Scientist: The target is a HEAT repeat domain-containing protein.

Target sequence: MDHKTTNKKMNQYIKELFHEEDWHLRAEAALQLGHLKDARATNLLCRALQKEEDPSVVNRIIEALGKIGDPRATIRIIERLEKEIKKEPLDKFKITYMIESLMELQDKRALTPISRFLNSEDQDLKDLAEKAFDKILPNWREIIEKERNKSVSDIFHLKM

Starting minibinder: MSRLRRKLLEALEKSRGSGAYPKAVIAFAKMSPEEFIRRILSFVAMGFSPEVIDLMLEVRRESE

Predicted structure:
Amino acid sequence: MDHKTTNKKMNQYIKELFHEEDWHLRAEAALQLGHLKDARATNLLCRALQKEEDPSVVNRIIEALGKIGDPRATIRIIERLEKEIKKEPLDKFKITYMIESLMELQDKRALTPISRFLNSEDQDLKDLAEKAFDKILPNWREIIEKERNKSVSDIFHLKM
Amino acid sequence: MSRLRRKLLEALEKSRGSGAYPKAVIAFAKMSPEEFIRRILSFVAMGFSPEVIDLMLEVRRESE
Repeated sequence: MDHKTTNKKMNQYIKELFHEEDWHLRAEAALQLGHLKDARATNLLCRALQKEEDPSVVNRIIEALGKIGDPRATIRIIERLEKEIKKEPLDKFKITYMIESLMELQDKRALTPISRFLNSEDQDLKDLAEKAFDKILPNWREIIEKERNKSVSDIFHLKM
Repeated sequence: MSRLRRKLLEALEKSRGSGAYPKAVIAFAKMSPEEFIRRILSFVAMGFSPEVIDLMLEVRRESE
């Protein structure tokens, strides 16, 4: 597909994402932008993410950003994840979309907010965080095993 | 010492019963991102709850 055809499709989906009143059409536009995998849509998708209030459209935008794979999106998804972590109860569905997108982005900055789920009582979120760490920091299980036998005193005196 | 750092120290001491934690908490601000992730993983290995990890993140953010 040449650049002129891709630009025309991308411009059309961006118009739909920002201007369609029907959430189904906005969600479909976000999905199609993800399929194009064109990093030029990243900043506009991030802007739409800030504006969008429909949870289905939000999830599709987050998914599209992961498919595009542009690390400029990482910070925006992390900001949303940090807001969701503060909610009671947690919206497990939204959090799953965010972590899955962050796994696709493979940006090490995502590890910090994801790490709180490694000891989660929710097994699904724990498993998902482990998958994210497996993908982004594959030696993390070796780090865990080395640290498991250390006392708090040893950790703080030996290297801190 | 900030109120948030004090809360983290109390949570750490309650969870593990160690007086060595105050030095580690003060050092969080100076760690590189790679060092901070490794430190989080050590706390995960010790069995600290997500709420304690959240406090670690808050303490580091305040130091900036």

Colleague: All the structures and binding outcomes here are computed estimates, and none has been measured.

Scientist: Suppose the binder takes three swaps: alanine 24 to glycine, phenylalanine 43 to tyrosine and alanine 45 to leucine. The first two positions touch the target's Phe156, and the third its Ile144, Glu147 and Arg148. Is that a predicted upgrade?

Colleague: No, a large predicted downgrade, with no reliable placement on the target. Glycine may loosen its helix, or leucine may crowd a tight spot, but the effects can't be separated.

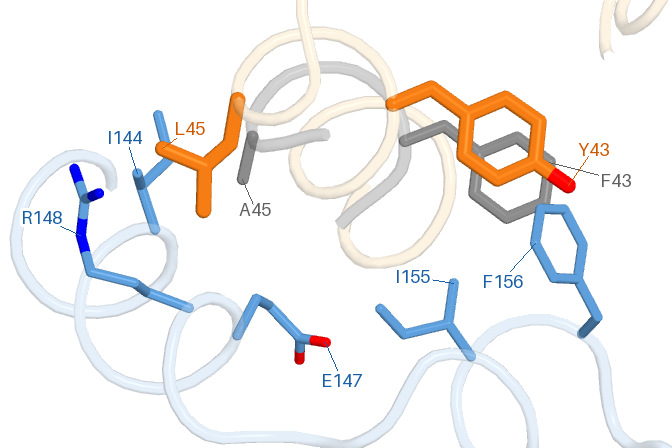
Alanine 45 to leucine and phenylalanine 43 to tyrosine near the target's Ile144, Arg148 and Phe156, with old side chains gray, new ones orange and target residues blue. These views use one predicted model apiece and draw its polar contacts as dashes; the text counts only contacts that most of the models share.

Scientist: How would you categorise isoleucine 37 to threonine with proline 50 to isoleucine? Ile37, in the binder's third helix, meets the target's Leu111 and Phe133. Pro50, in the fourth, meets its Arg116 and Asn119.

Colleague: Strongly affinity-reducing, by prediction, and again the placement is uncertain. Polar threonine may suit those oily neighbours poorly, though losing the rigid proline could also matter.

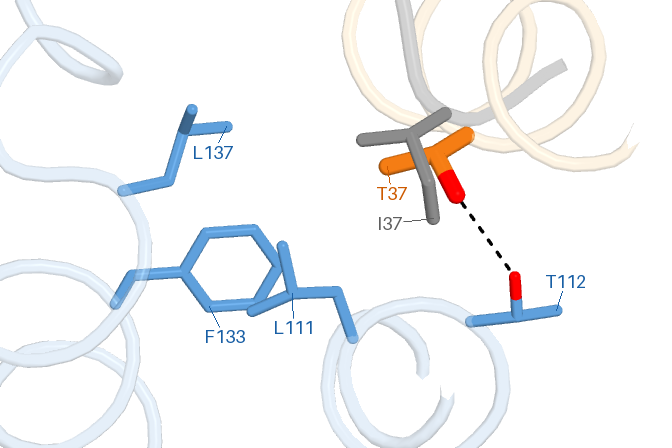
Isoleucine 37 to threonine beside the target's Leu111 and Phe133.

Scientist: Would you expect isoleucine 37 to phenylalanine, at that same Leu111 and Phe133 site, to help engage the target?

Colleague: Yes, it should help. Phe37 keeps both partners and adds the target's Thr112 and Leu137, so the broad ring probably fills this hydrophobic patch better. The binder's Ser42 also gains a hydrogen bond to the target's Glu147, while a few packing contacts go. This becomes the working design.

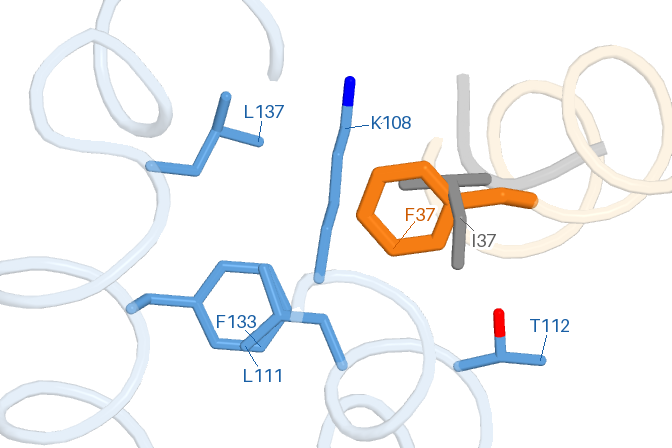
Isoleucine 37 to phenylalanine among the target's Leu111, Thr112, Phe133 and Leu137.

Scientist: Further along that helix, Ile40 only grazes the target's Thr112 and Ser115. Which way does isoleucine 40 to tyrosine shift predicted affinity?

Colleague: Sharply downward, with no dependable model of the complex. Light contact needn't mean spare room, and the ring may simply be too big.

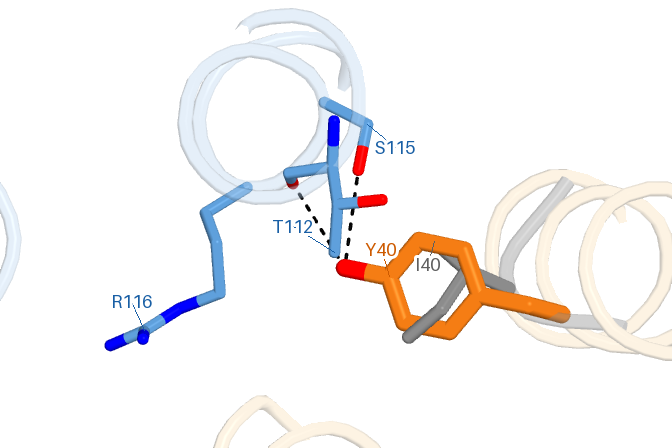
Isoleucine 40 to tyrosine near the target's Thr112, Ser115 and Arg116.

Scientist: What happens to modelled binding with phenylalanine 37 to valine? The ring spans the target's Leu111, Thr112, Phe133 and Leu137.

Colleague: Predicted binding decreases greatly. Val37 reaches only Leu111, which suggests that a hydrophobic side chain also needs enough size here. Phe37 stays.

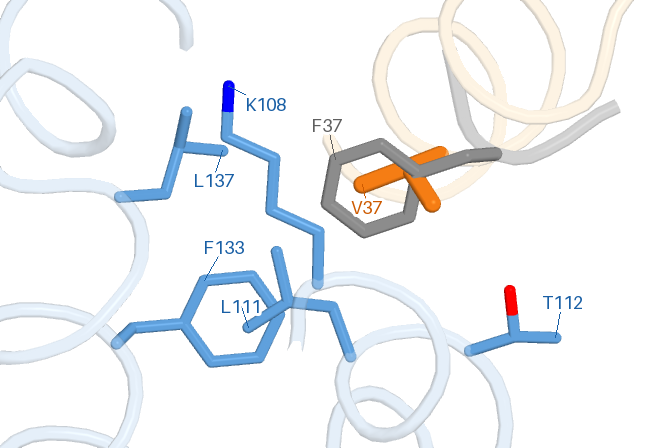
Phenylalanine 37 to valine facing the target's Leu111, Thr112, Phe133 and Leu137.

Scientist: Do alanine 20 to asparagine and aspartate 54 to threonine favour predicted binding? Ala20 is in a loop, without a lasting target contact. Asp54, in the fourth helix, touches the target's Ile85 and forms a salt bridge with its Arg116.

Colleague: They favour it in the prediction, and both join the working design. Asn20 remains out of contact. Thr54 keeps Ile85 and hydrogen-bonds to Arg116, while the binder's Leu57 gains the target's Thr112 and Pro113. Threonine's methyl and hydroxyl may suit these mixed oily and polar surroundings, though neither swap is assessed alone.

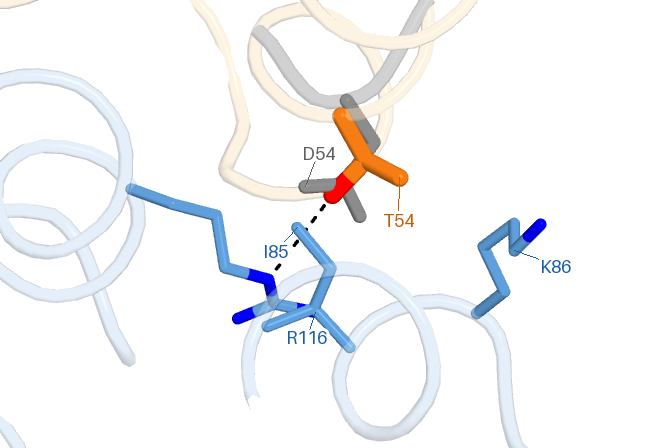
Aspartate 54 to threonine beside the target's Ile85, Lys86 and Arg116.

Scientist: Suppose we take glycine 19 to histidine, another loop position with no regular partner on the target. An upgrade?

Colleague: No, more of a wash in the prediction. His19 finds no partner either, which probably explains it. Gly19 stays.

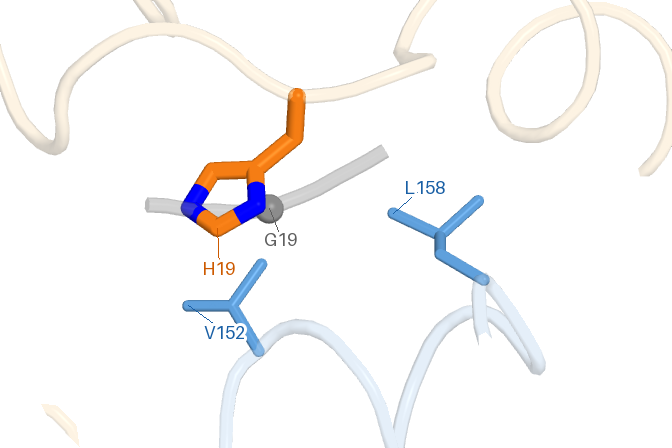
Glycine 19 to histidine, with the target's Val152 and Leu158.

Scientist: Categorise phenylalanine 28 to tyrosine, phenylalanine 36 to histidine and alanine 45 to valine together. Phe28 brushes the target's Met160, and Phe36 rests on its Thr112. Ala45 meets its Ile144, Glu147 and Arg148, with a backbone hydrogen bond to that arginine.

Colleague: Affinity-reducing, as modelled. Tyr28 and His36 only skim the target's Phe156 and Thr112, respectively. Val45 loses Glu147 and the hydrogen bond. Its branched side chain may fit less snugly than alanine, but the other swaps could contribute.

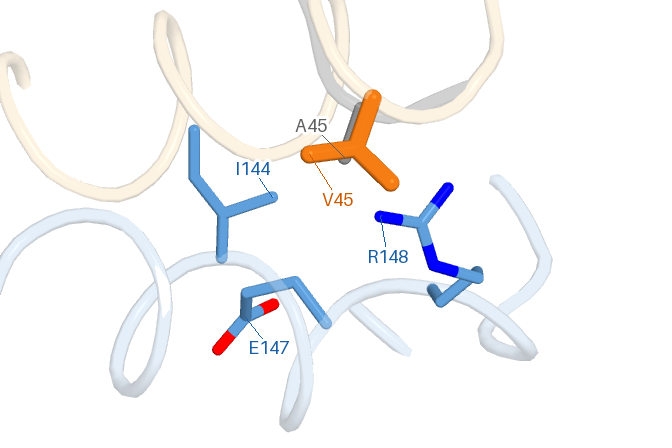
Alanine 45 to valine against the target's Ile144, Glu147 and Arg148.

Scientist: Would you expect valine 44 to serine plus alanine 45 to aspartate to help? Val44 nestles against the target's Ser115, Leu118 and Ile144, with a backbone hydrogen bond to its Asn119. Ala45 has the contacts just described.

Colleague: No, they should severely hinder engagement, and no convincing bound arrangement emerges. Both put polar groups against hydrophobic surface, a likely cost, and aspartate may also repel the target's Glu147.

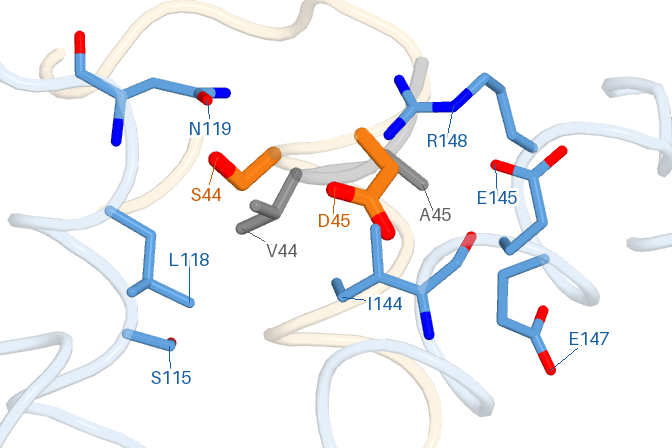
Valine 44 to serine and alanine 45 to aspartate, overlaid on the working design's pose near the target's Leu118, Ile144 and Glu147.

Scientist: Predict the direction for serine 42 to leucine, alanine 45 to leucine and arginine 61 to lysine. Ser42 hydrogen-bonds to the target's Glu147 and touches its Ile155. Ala45 sits by its Ile144, Glu147 and Arg148, and Arg61 forms a salt bridge with its Glu82.

Colleague: Downward; affinity likely drops a long way. The binder shifts position, Leu42 meets the target's Glu147 and Arg148 without the hydrogen bond, and Leu45 lies against its Leu118 and Ile144. Lys61 loses the salt bridge despite keeping the charge. The added bulk may push the third helix out of place.

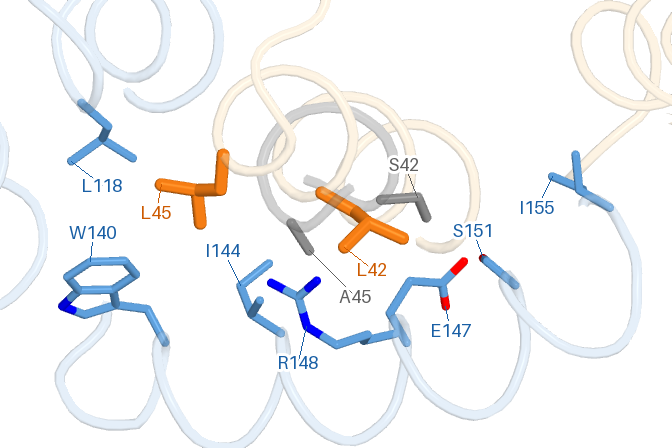
Serine 42 to leucine and alanine 45 to leucine near the target's Leu118, Ile144, Glu147 and Arg148.

Scientist: What happens with phenylalanine 36 to alanine, leucine 41 to isoleucine and methionine 46 to isoleucine? On the target, Phe36 touches Thr112, Leu41 touches Phe133 and Ile144, and Met46 touches Val152 and Ile155.

Colleague: Predicted binding stays put, and the working design is unchanged. Ala36 loses contact, Ile41 keeps only Phe133, and Ile46 meets the target's Arg148 and Ile155. The binder's Phe43 and Phe48 pick up Val152, perhaps compensating. The ring at 36 looks dispensable, at least in this combination.

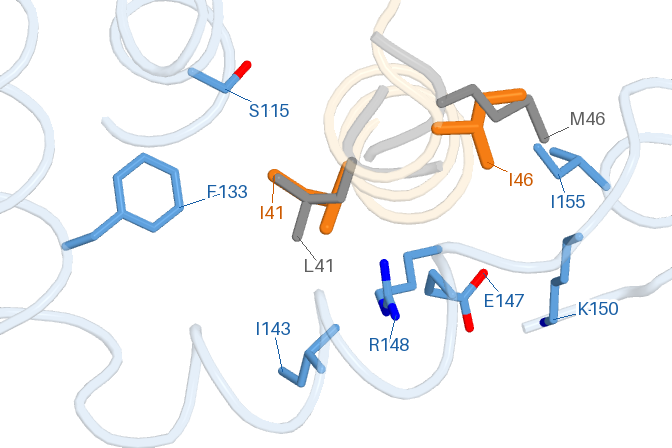
Leucine 41 to isoleucine and methionine 46 to isoleucine near the target's Phe133, Arg148 and Ile155.

Scientist: Do phenylalanine 36 to leucine, phenylalanine 37 to leucine and leucine 41 to phenylalanine favour modelled binding? Phe36 and Leu41 start as before, and Phe37 covers the target's Leu111, Thr112, Phe133 and Leu137.

Colleague: They strongly disfavour it in the prediction. Leu36 keeps Thr112, but Leu37 holds only Leu111, as valine did. Phe41 spreads over the target's Phe133, Leu137, Ile143 and Ile144, yet a ring there apparently can't replace the one at 37.

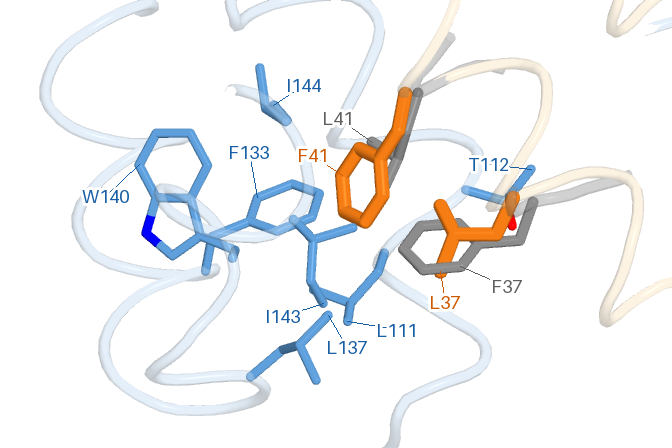
Phenylalanine 37 to leucine and leucine 41 to phenylalanine around the target's Leu111, Phe133, Leu137 and Ile144.

Scientist: Suppose the swaps are valine 44 to arginine and glutamate 58 to aspartate. Val44 lies against the target's Ser115, Leu118 and Ile144, and Glu58 against its Lys86. An upgrade?

Colleague: No, a major predicted downgrade, leaving the binder without a credible position. A long, charged arginine probably fits badly in valine's compact site, though the shorter acid at 58 can't be cleared.

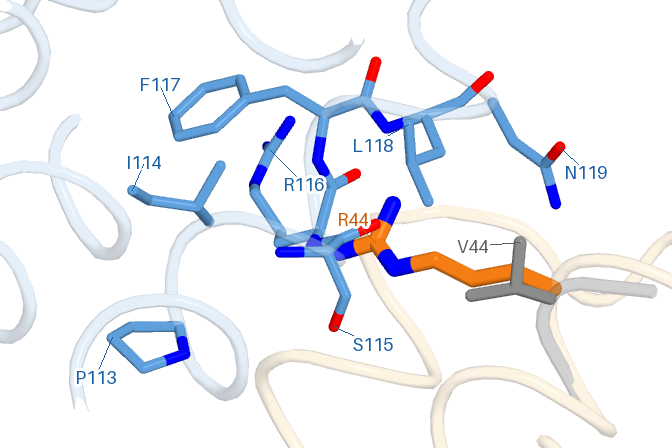
Valine 44 to arginine, overlaid on the working design's pose near the target's Ser115, Leu118 and Asn119.

Scientist: How would you categorise phenylalanine 43 to alanine? In the working design that ring only brushes the target's Asn119 and Ile155.

Colleague: Predicted to be affinity-reducing, so Phe43 stays. Ala43 still grazes Ile155, and the binder's Phe48 and Met56 gain the target's Phe156. The contacts don't explain the drop; perhaps the ring supports the binder's own packing.

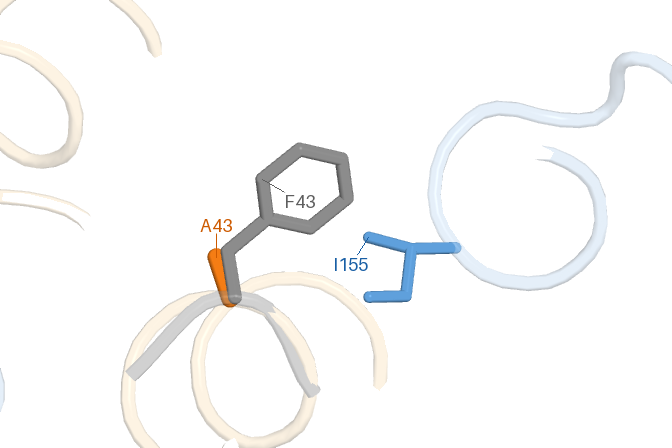
Phenylalanine 43 to alanine beside the target's Ile155.

Scientist: Would you expect arginine 16 to lysine, arginine 39 to alanine and leucine 57 to isoleucine to help? Arg16 has no stable contact by now. Arg39 forms a salt bridge with the target's Glu147 and touches its Ile155 and Met160, but sits near its like-charged Lys150. Leu57 meets its Thr112 and Pro113.

Colleague: Yes, they should help, and all three enter the working design. Lys16 stays out of contact, Ala39 just skims Ile155, and Ile57 meets the target's Glu82 and Thr112. The binder's Ala27 and Met31 gain the target's Phe156, and its Lys23 gains the target's Leu158. Removing Arg39 may ease repulsion and let that stretch settle closer, but no swap is isolated.

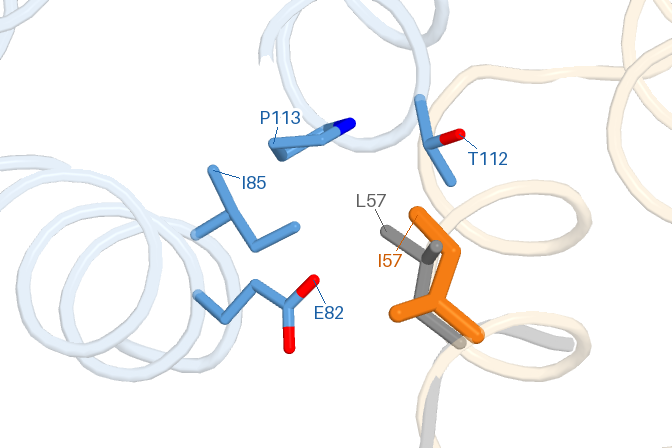
Leucine 57 to isoleucine among the target's Glu82, Ile85, Thr112 and Pro113.

Scientist: Which direction do you predict for leucine 12 to methionine, isoleucine 26 to lysine and methionine 46 to tyrosine? The first two have no persistent target contact, and Met46 touches the target's Ser151 and Ile155.

Colleague: Neither; affinity is likely about unchanged, so none is kept. Met12 and Lys26 make no steady contact, and Tyr46 switches to the target's Val152. As isoleucine also suggested, position 46 seems to accept varied shapes.

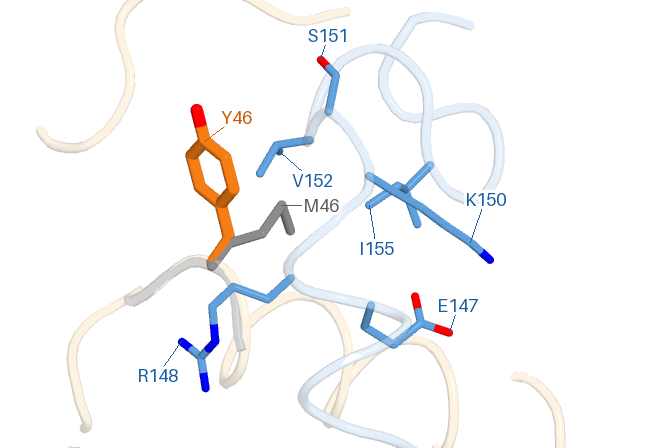
Methionine 46 to tyrosine near the target's Ser151, Val152 and Ile155.

Scientist: What happens if leucine 12 to methionine comes with isoleucine 40 to valine? Leu12 is off the interface, and Ile40 lightly touches the target's Thr112 and Ser115.

Colleague: Modelled binding holds about level, and the working design stands. Met12 remains out of contact, and Val40 grazes the same pair. Given the tyrosine result, position 40 seems to tolerate trimming better than added bulk.

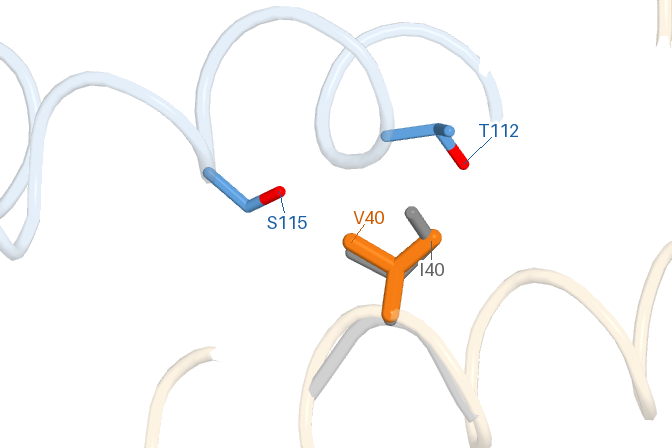
Isoleucine 40 to valine beside the target's Thr112 and Ser115.

Scientist: Do phenylalanine 37 to tyrosine and isoleucine 53 to valine favour predicted binding? Phe37 now contacts the target's Leu111, Thr112 and Leu137, and Ile53 its Arg116.

Colleague: They heavily disfavour it in the prediction. Val53 keeps Arg116, while Tyr37 keeps both leucines but loses Thr112. A hydroxyl may be costly in that oily patch, although the smaller residue at 53 could share the blame.

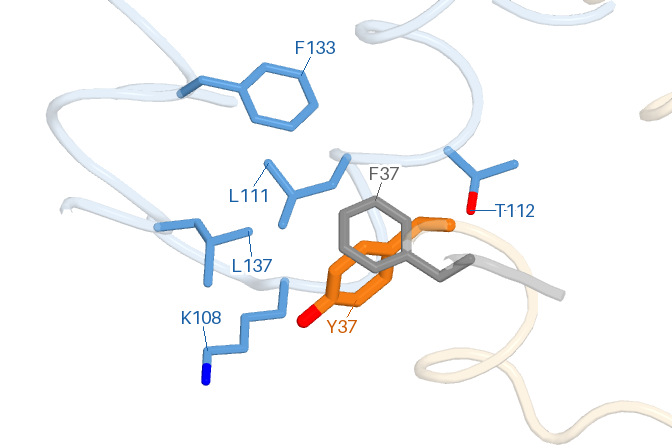
Phenylalanine 37 to tyrosine among the target's Leu111, Thr112, Phe133 and Leu137.

Scientist: Which design comes out best overall?

Colleague: The working design, carrying Lys16, Asn20, Phe37, Ala39, Thr54 and Ile57. It is predicted to bind far better than the start, with a confidently modelled interface.

Its sequence is: MSRLRRKLLEALEKSKGSGNYPKAVIAFAKMSPEEFFRAILSFVAMGFSPEVITLMIEVRRESE

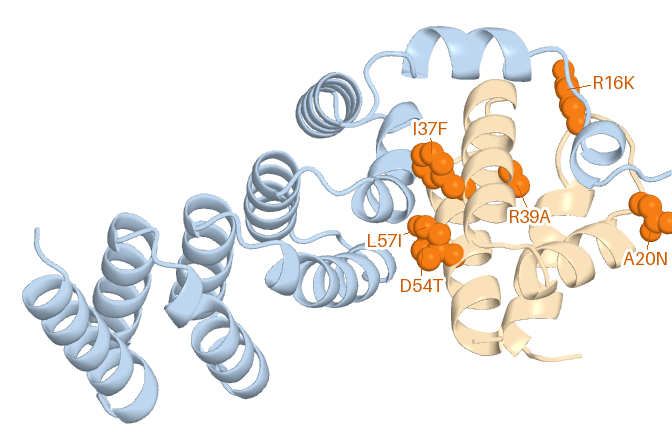
The whole final complex, with the target pale blue, the binder pale orange and side chains that differ from the start as orange spheres.

Scientist: So what does this target want from a binder?

Colleague: The predictions favour a closely fitted third helix. The clearest preference is phenylalanine at binder position 37, on the hydrophobic patch around the target's Leu111 and Leu137. Beside it, the binder's Leu41, Val44 and Ala45 cover the target's Phe133, Leu118 and Ile144. Position 44 seems to need a compact hydrophobic side chain and 45 a tiny one, though that evidence comes from combined swaps. Keep Phe43, which in the best design joins the binder's Ala24, Ala27, Phe28 and Met31 around the target's Phe156.

The best design also pairs polar groups: its Ser42, Thr54 and Arg61 meet the target's Glu147, Arg116 and Glu82, respectively. Salt bridges aren't all essential, since those from binder positions 39 and 54 disappear in variants predicted to improve.

Binder positions 12, 19, 26 and 46 look forgiving. The predictions argue against smaller or more polar residues at 37, bulk at 40 or 45, polar or charged side chains at 44 and 45, and removing the ring at 43.